# Mutations in a minibinder against a Spo0E-like protein

The target is the Spo0E-like sporulation regulatory protein from Sporobacter termitidis.

Target sequence: MRMGGIHMKKYDDMSTEELNNEIKRLKDLLEEVIEEREMIFSTTGIHRSVQYHVVKYETEINEIKENIDHISRLAEGRAAM

Starting binder sequence: SGLTPAEREEAERRKAIGKYEWVVRRARRSRNEDFRREVASVSEEDFLAMPVAEQQATIMRFVPALIAAREAARAQ

In silico complex, binder last:
């Protein structure tokens, strides 16, 4: 199963504090993946062997963003209760 | 708005140093022995002493190992 869209982890069992901690972890991870992408693609003379990884970085970045969005809405819904 | 040749070289050196520092930090956290060994083969002292062109080539040499380490970690 591709990890795009809503993540199938069991966030429903997490407390609001656990959800907020997961959001922070994912935001830190997102920053790291973006930095890695920028480091690789800004390097002069990128070889053909790295070109086919582009989709993998973009896919992971999008998946992380979607998970952050999903968990944030879940946490906000609980706080509104 | 044009930089002198010396200013351009200094800017490129700062960028290369920043990339080196980033790669060293990533290697320290990596479980991939080959990637860590590749980066460790160039000490900070040796890297800083290199001409900018050699610094850039060194960073390019690390990229395949970084990608291989990432792919290995995702395959577990």
């Amino acid at each position: 199963m591709r990890m795009g869209g809503i993540h199938m982890k069991k966030y429903d069992d997490m407390s609001t504090e656990e959800l907020n901690n997961e959001i922070k972890r994912l935001k830190d991870l997102l920053e790291e993946v973006i930095e890695e992408r920028e480091m690789i693609f800004s390097t002069t003379g990128i070889h053909r062997s790295v070109q086919y990884h582009v989709v993998k970085y973009e896919t992971e970045i999008n998946e992380i963003k979607e998970n952050i969005d999903h968990i944030s809405r879940l946490a906000e819904g609980r706080a509104a209760m | 708005s044009g930089l002198t040749p010396a200013e351009r070289e200094e800017a490129e050196r700062r960028k290369a140093i920043g990339k080196y520092e980033w790669v060293v930090r990533r290697a320290r956290r990596s479980r991939n022995e080959d990637f860590r060994r590749e980066v460790a083969s160039v000490s900070e002292e040796d890297f800083l002493a290199m001409p900018v062109a050699e610094q850039q080539a060194t960073i390019m040499r690390f990229v395949p190992a970084l990608i291989a380490a990432r792919e290995a970690a995702r395959a577990q």

All structures and outcomes here are computed rather than measured, so every effect on binding is a prediction.

## Round 1: P64F

P64F gives a far better predicted binder. On binder helix 4, P64 has no stable contact with the target, whereas F64 rests against target T44 and V50. The aromatic ring probably buries surface that proline leaves open, and removing proline may also steady the helix. The mutant becomes the parent, the design on which further mutations are made.

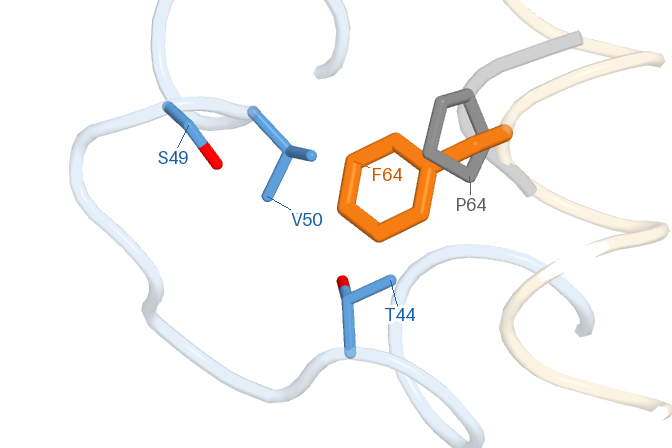
P64F, with the old side chain in gray, the new one in orange, and target T44, S49 and V50 in blue. Each close-up shows one of several predicted models, with close polar atoms joined by dashes; the text counts only contacts that most of the models share.

## Round 2: A40G

Predicted affinity with A40G shows no real departure from the parent. This position on binder helix 2 makes no lasting target contact as either alanine or glycine, which may explain the tolerance. The mutation is not kept.

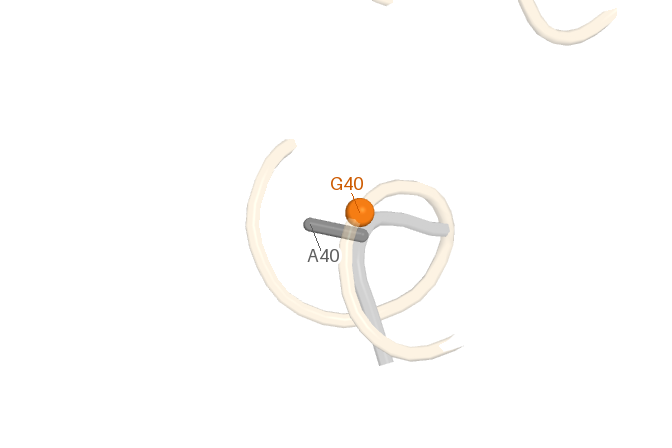
A40G, with no target residue near enough to be drawn.

## Round 3: V63I

The computed outcome of V63I is essentially unchanged binding. In the parent, V63 on helix 4 lies against target M39, I40 and T43. Isoleucine keeps the contacts with I40 and T43 but gives up M39, while binder K19 gains a hydrogen bond to target T43. The site seems to accept either branched hydrophobic side chain, and the parent keeps valine.

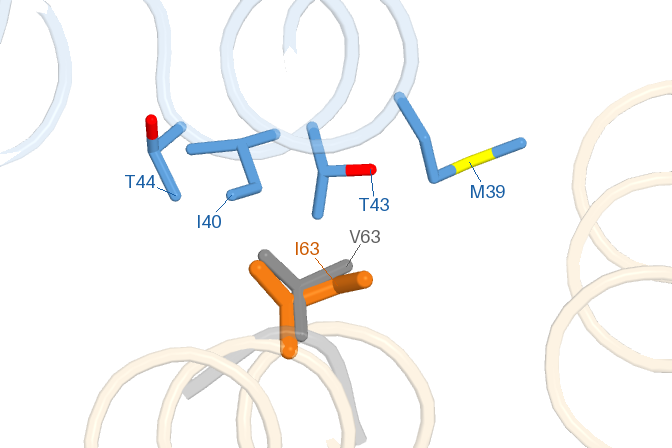
V63I beside target M39, I40, T43 and T44.

## Round 4: V63G

For V63G, binding is expected to be weaker than the parent's. Glycine only grazes target M39 and I40 and no longer reaches T43, where binder I59 also takes over from binder M60. Removing the side chain probably leaves this patch poorly filled and may loosen helix 4. Valine stays.

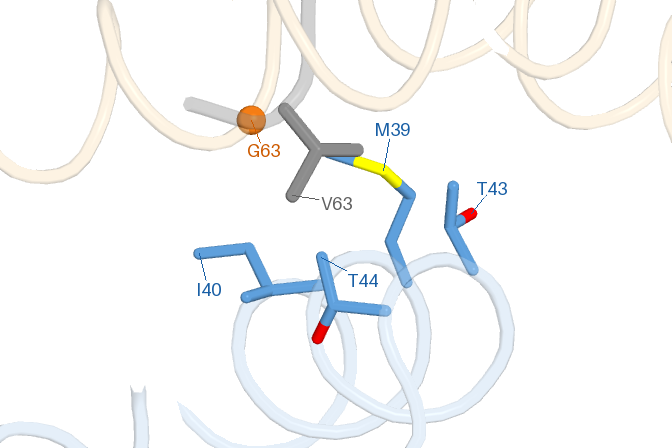
V63G beside target M39, I40, T43 and T44.

## Round 5: K19R, L66I and A68G

If K19R, L66I and A68G are applied, binding is predicted to go up. On helix 1, R19 preserves lysine's contact with target M39 and its hydrogen bond to the backbone of target S42. On helix 4, I66 settles against target E36, which leucine only brushes, and position 68 remains out of steady contact.

Binder R26 shifts its packing from target E36 to E32, and binder R70 gains a salt bridge to E32. Binder W22 loses a hydrogen bond to target E35, and binder V63 loses its packing against target M39. Closer engagement of the acidic patch may underlie the gain, but no single mutation can be credited. All three enter the parent.

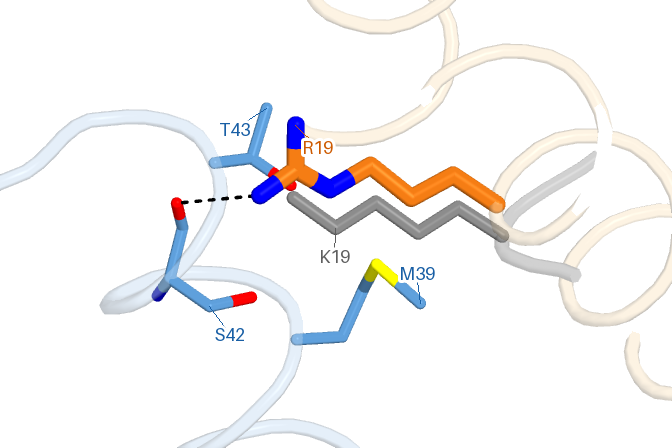
K19R with target M39, S42 and T43.

## Round 6: R26P, F64L and R74H

Where R26P, F64L and R74H are made, predicted affinity falls steeply. No reliable bound arrangement emerges, so only the parent's contacts offer clues. There, R26 on helix 1 forms salt bridges with target E32 and E36, F64 covers target V50, and R74 on helix 4 pairs with target E60. Losing both arginines probably weakens the attraction to these glutamates, and proline may distort helix 1. The parent stands.

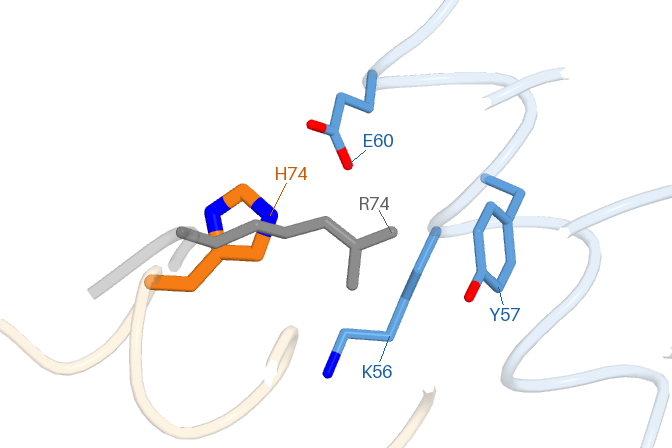
R74H with target K56, Y57 and E60.

## Round 7: I66N, I67N and R70F

I66N, I67N and R70F give a far worse predicted binder, whose placement on the target is uncertain. In the parent's helix 4, I66 meets target E36, I67 meets target I40 and H53, and R70 bridges to target E32 and E36 while leaning on target Y57. Asparagine is likely a poor substitute for isoleucine's packing, and phenylalanine cannot form salt bridges. None of the mutations is kept.

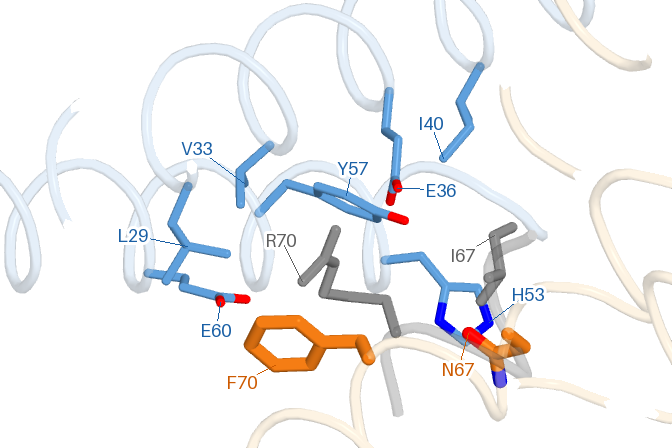
R70F and I67N, laid onto the parent's pose, with target L29, V33, E36, I40, H53, Y57 and E60.

## Round 8: R26E and E71D

Predicted affinity with R26E and E71D shows a large decline from the parent. Binder R26 pairs with target E32 and E36, whereas E26 finds no stable partner. On helix 4, D71 retains the salt bridge of E71 to target K56 and adds a hydrogen bond to target H53. Charge reversal facing the acidic patch is the likelier cause, although neither mutation is tested alone. Both are dropped.

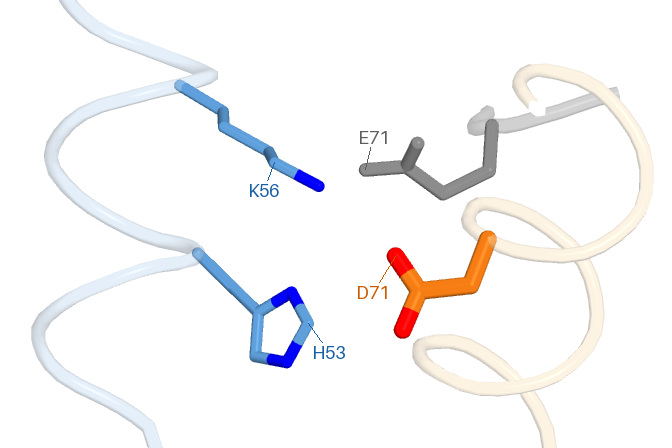
E71D with target H53 and K56.

## Round 9: F64E, I67V and R74Y

The computed outcome of F64E, I67V and R74Y is a large loss of binding. E64 gives up phenylalanine's contact with target V50, while V67 still reaches target I40 and H53. Y74 stays against target K56 but lacks arginine's salt bridge to target E60. The salt bridges from binder R70 to target E32 and from binder E71 to target K56 also disappear. Lost hydrophobic packing and lost charge pairing may both contribute, and the parent is unchanged.

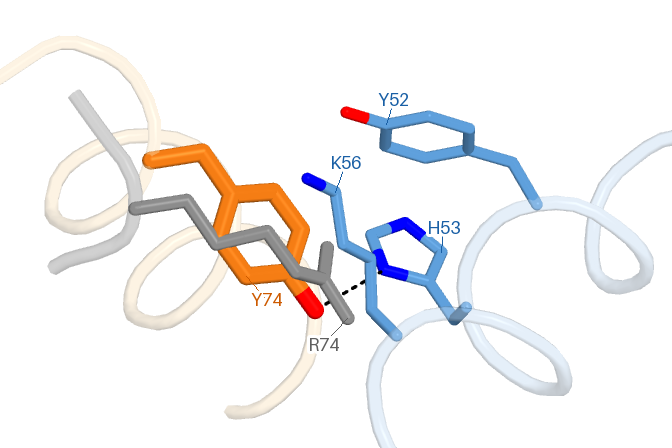
R74Y, with the parent laid onto the new pose, beside target Y52, H53 and K56.

## Round 10: R70G

For R70G, binding is expected to be far weaker than the parent's. Glycine keeps neither the salt bridges to target E32 and E36 nor the packing against target Y57. This single mutation shows how much rests on position 70. Arginine probably suits it by laying a long stem along the tyrosine and offering a positive tip to the glutamates, though glycine may also destabilize the helix. R70 is retained.

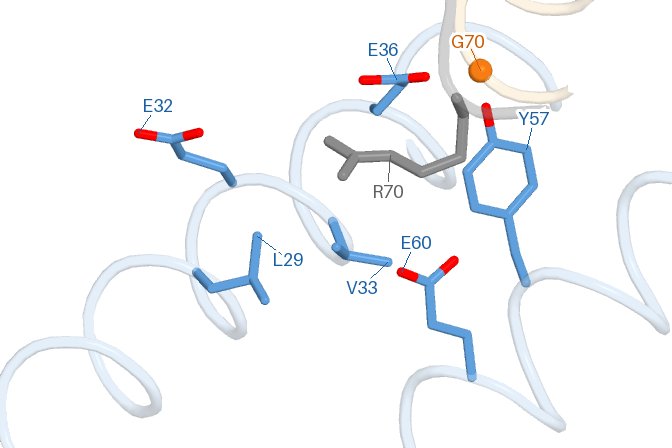
R70G with target L29, E32, V33, E36, Y57 and E60.

## Round 11: W22F and R70P

If W22F and R70P are applied, binding is predicted to drop sharply, and the complex cannot be modelled with confidence. In the parent, W22 on helix 1 spreads across target E35, E36 and M39, a surface that phenylalanine may cover less well. Proline removes the charge of binder R70 and probably disrupts helix 4. Given round 10, that could account for the loss, so the effect of W22F is unresolved. Neither is kept.

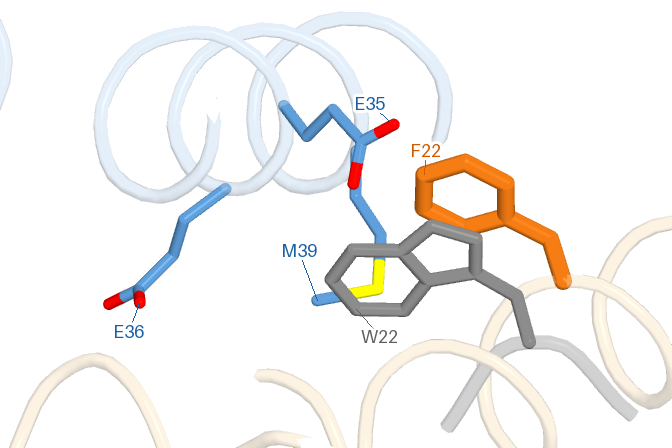
W22F with target E35, E36 and M39.

## Round 12: R19N and R70K

Where R19N and R70K are made, predicted affinity slips far below the parent's. N19 still touches target M39 but loses the hydrogen bond to the backbone of target S42. K70 remains on target Y57 but pairs with target E60 in place of E32 and E36. Positive charge alone may therefore be insufficient at position 70, although the shorter side chain at 19 could share the blame. Both arginines stay.

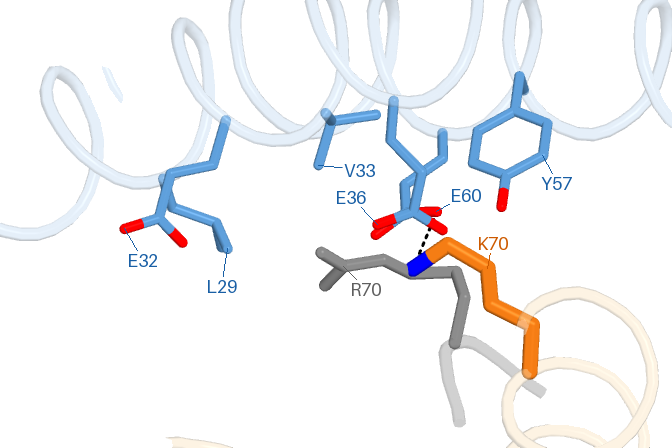
R70K with target L29, E32, V33, E36, Y57 and E60.

## Round 13: R19H, M60T and I67Q

R19H, M60T and I67Q give a worse predicted binder, which sits differently on the target. H19 keeps target M39 but loses the hydrogen bond to target S42. On helix 4, T60 meets target I40 and T44, where methionine meets T43 and T44. Q67 leaves target I40, hydrogen-bonds to the side chain and backbone of target H53, and lies against target K56 and Y57.

Meanwhile, binder R70 loses its hold on target E32 and Y57. The new polar contacts apparently do not repay what is lost, and the parent stands.

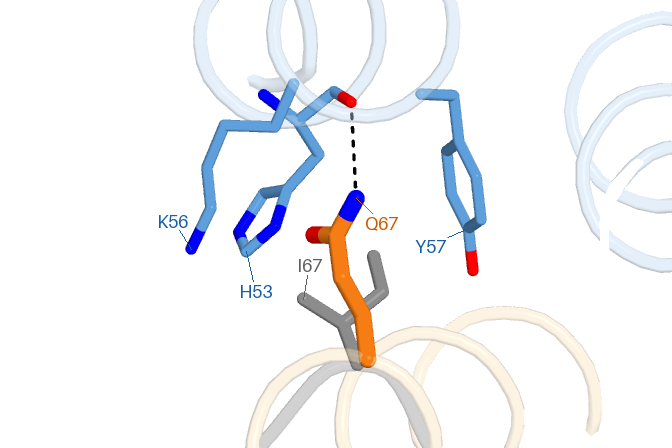
I67Q, with the parent laid onto the new pose, beside target H53, K56 and Y57.

## Round 14: V63K and E71D

Predicted affinity with V63K and E71D shows a steep decline from the parent. K63 trades valine's contact with target T43 for packing and a backbone hydrogen bond at target M39, and still touches target I40. D71 preserves the salt bridge to target K56, but binder R70 loses its bridge to target E32. A charge on this largely hydrophobic patch is plausibly costly, though a contribution from E71D cannot be excluded. Both are dropped.

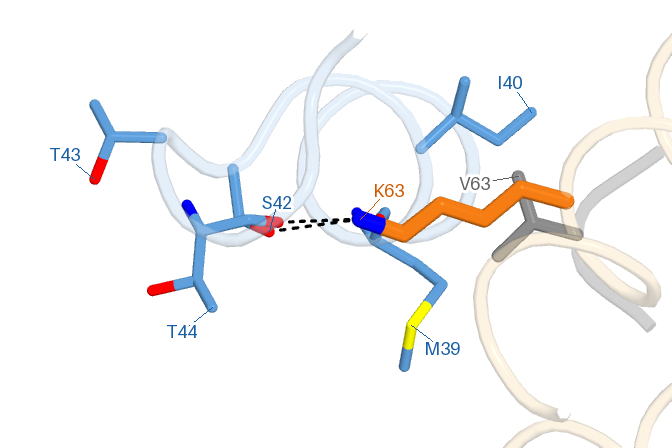
V63K with target M39, I40, S42, T43 and T44.

## Round 15: R74H

The computed outcome of R74H is a large loss of binding. Binder R74 lies along target K56, despite their like charges, and forms a salt bridge with target E60. The shorter, mostly neutral histidine scarcely reaches K56 and loses that bridge. Binder R26 and R70 also disengage from target E32, suggesting that R74 helps position the wider charged network. Arginine is retained.

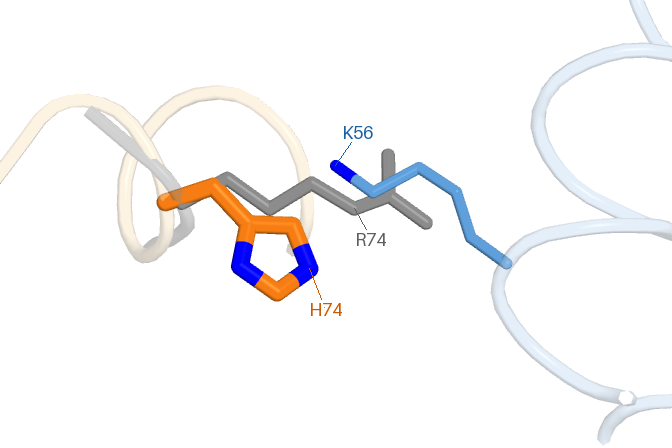
R74H, with the parent laid onto the new pose, beside target K56.

## Round 16: A40G and Q56R

For A40G with Q56R, binding is expected to be stronger than the parent's. Neither binder position, on helices 2 and 4 respectively, makes a stable target contact before or after, so the contacts do not explain the gain. A40G alone is neutral on an earlier parent, which hints at Q56R or the combination, perhaps through long-range attraction to the acidic surface. Both are carried forward.

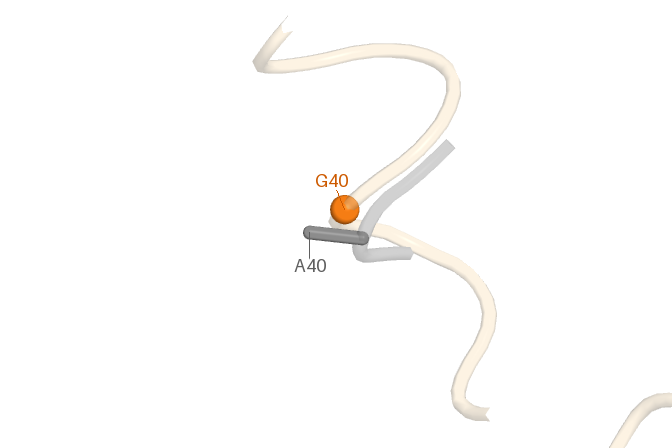
A40G, with no target residue close enough to appear.

## Round 17: W22D, I67Q and R74H

If W22D, I67Q and R74H are applied, binding is predicted to go down greatly, with no dependable model of the complex. W22D replaces the ring lying on target E35, E36 and M39 with an acid that the glutamates probably repel. I67Q removes a hydrophobic partner of target I40 and H53, and R74H is already unfavorable alone in round 15. The parent is unchanged.

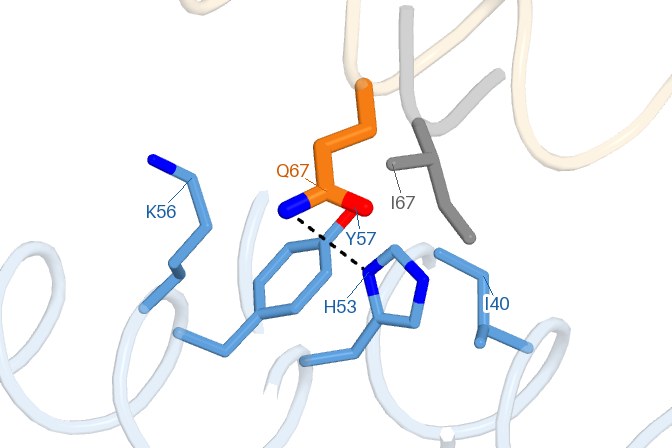
I67Q with target I40, H53, K56 and Y57.

## Round 18: R26N and I67F

Where R26N and I67F are made, predicted affinity falls sharply, and the binder has no well-defined position on the target. Asparagine cannot reproduce arginine's salt bridges to target E32 and E36, and phenylalanine may be too bulky for isoleucine's place against target I40 and H53. Their effects cannot be separated, and neither is kept.

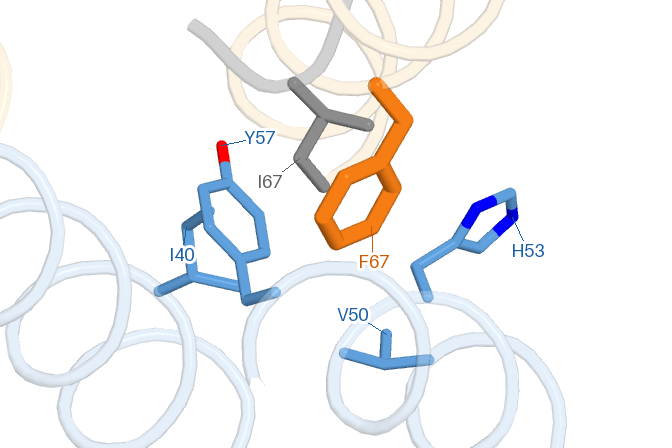
I67F with target I40, V50, H53 and Y57.

## Round 19: R31A

R31A gives no appreciable change in predicted binding. Neither side chain at this binder loop position engages the target steadily. Binder R70 picks up a contact with target V33, without evident benefit, and the parent keeps R31.

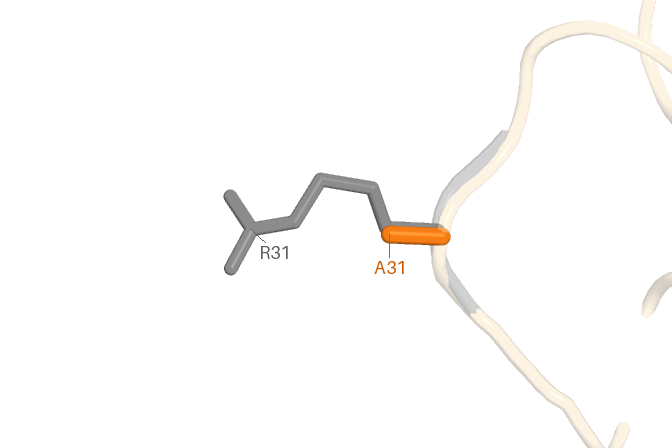
R31A, with no target residue near enough to be drawn.

## The resulting design

The best design is that of round 16, which carries K19R, A40G, Q56R, P64F, L66I and A68G. It is predicted to bind far better than the starting design, and its interface is modelled with confidence.

Final binder sequence: SGLTPAEREEAERRKAIGRYEWVVRRARRSRNEDFRREVGSVSEEDFLAMPVAEQRATIMRFVFAIIGAREAARAQ

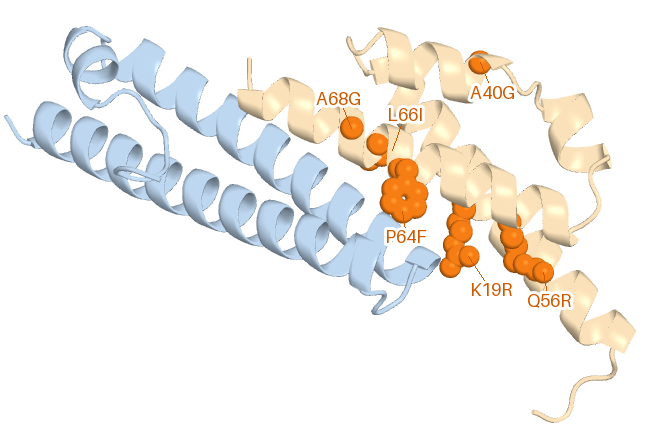
The whole final complex, with the target in pale blue, the binder in pale orange, and side chains that differ from the start as orange spheres.

## What the target wants from a binder

The predictions favor arginines at binder positions 26, 70 and 74, facing target E32, E36 and E60. Single mutations support R70 and R74, while the case for R26 rests on its contacts and on combined mutations. Binder E71 complements them by pairing with target K56.

They also favor hydrophobic packing along binder helix 4: phenylalanine at 64 against target V50, valine or isoleucine at 63 against target I40 and T43, and, less directly tested, isoleucine at 67 against target I40 and H53. Binder M60 and I66 extend this face to target T44 and E36. On helix 1, the best model lays W22 across target E35, E36 and M39 and uses R19 to hydrogen-bond to target S42 and T43, though neither position is varied alone.

The predictions argue most directly against glycine at binder positions 63 and 70, proline at 64 and histidine at 74. Combined mutations also caution against acids facing the target's glutamates, charged or polar residues at 63, 64 and 67, and new prolines in the contacting helices.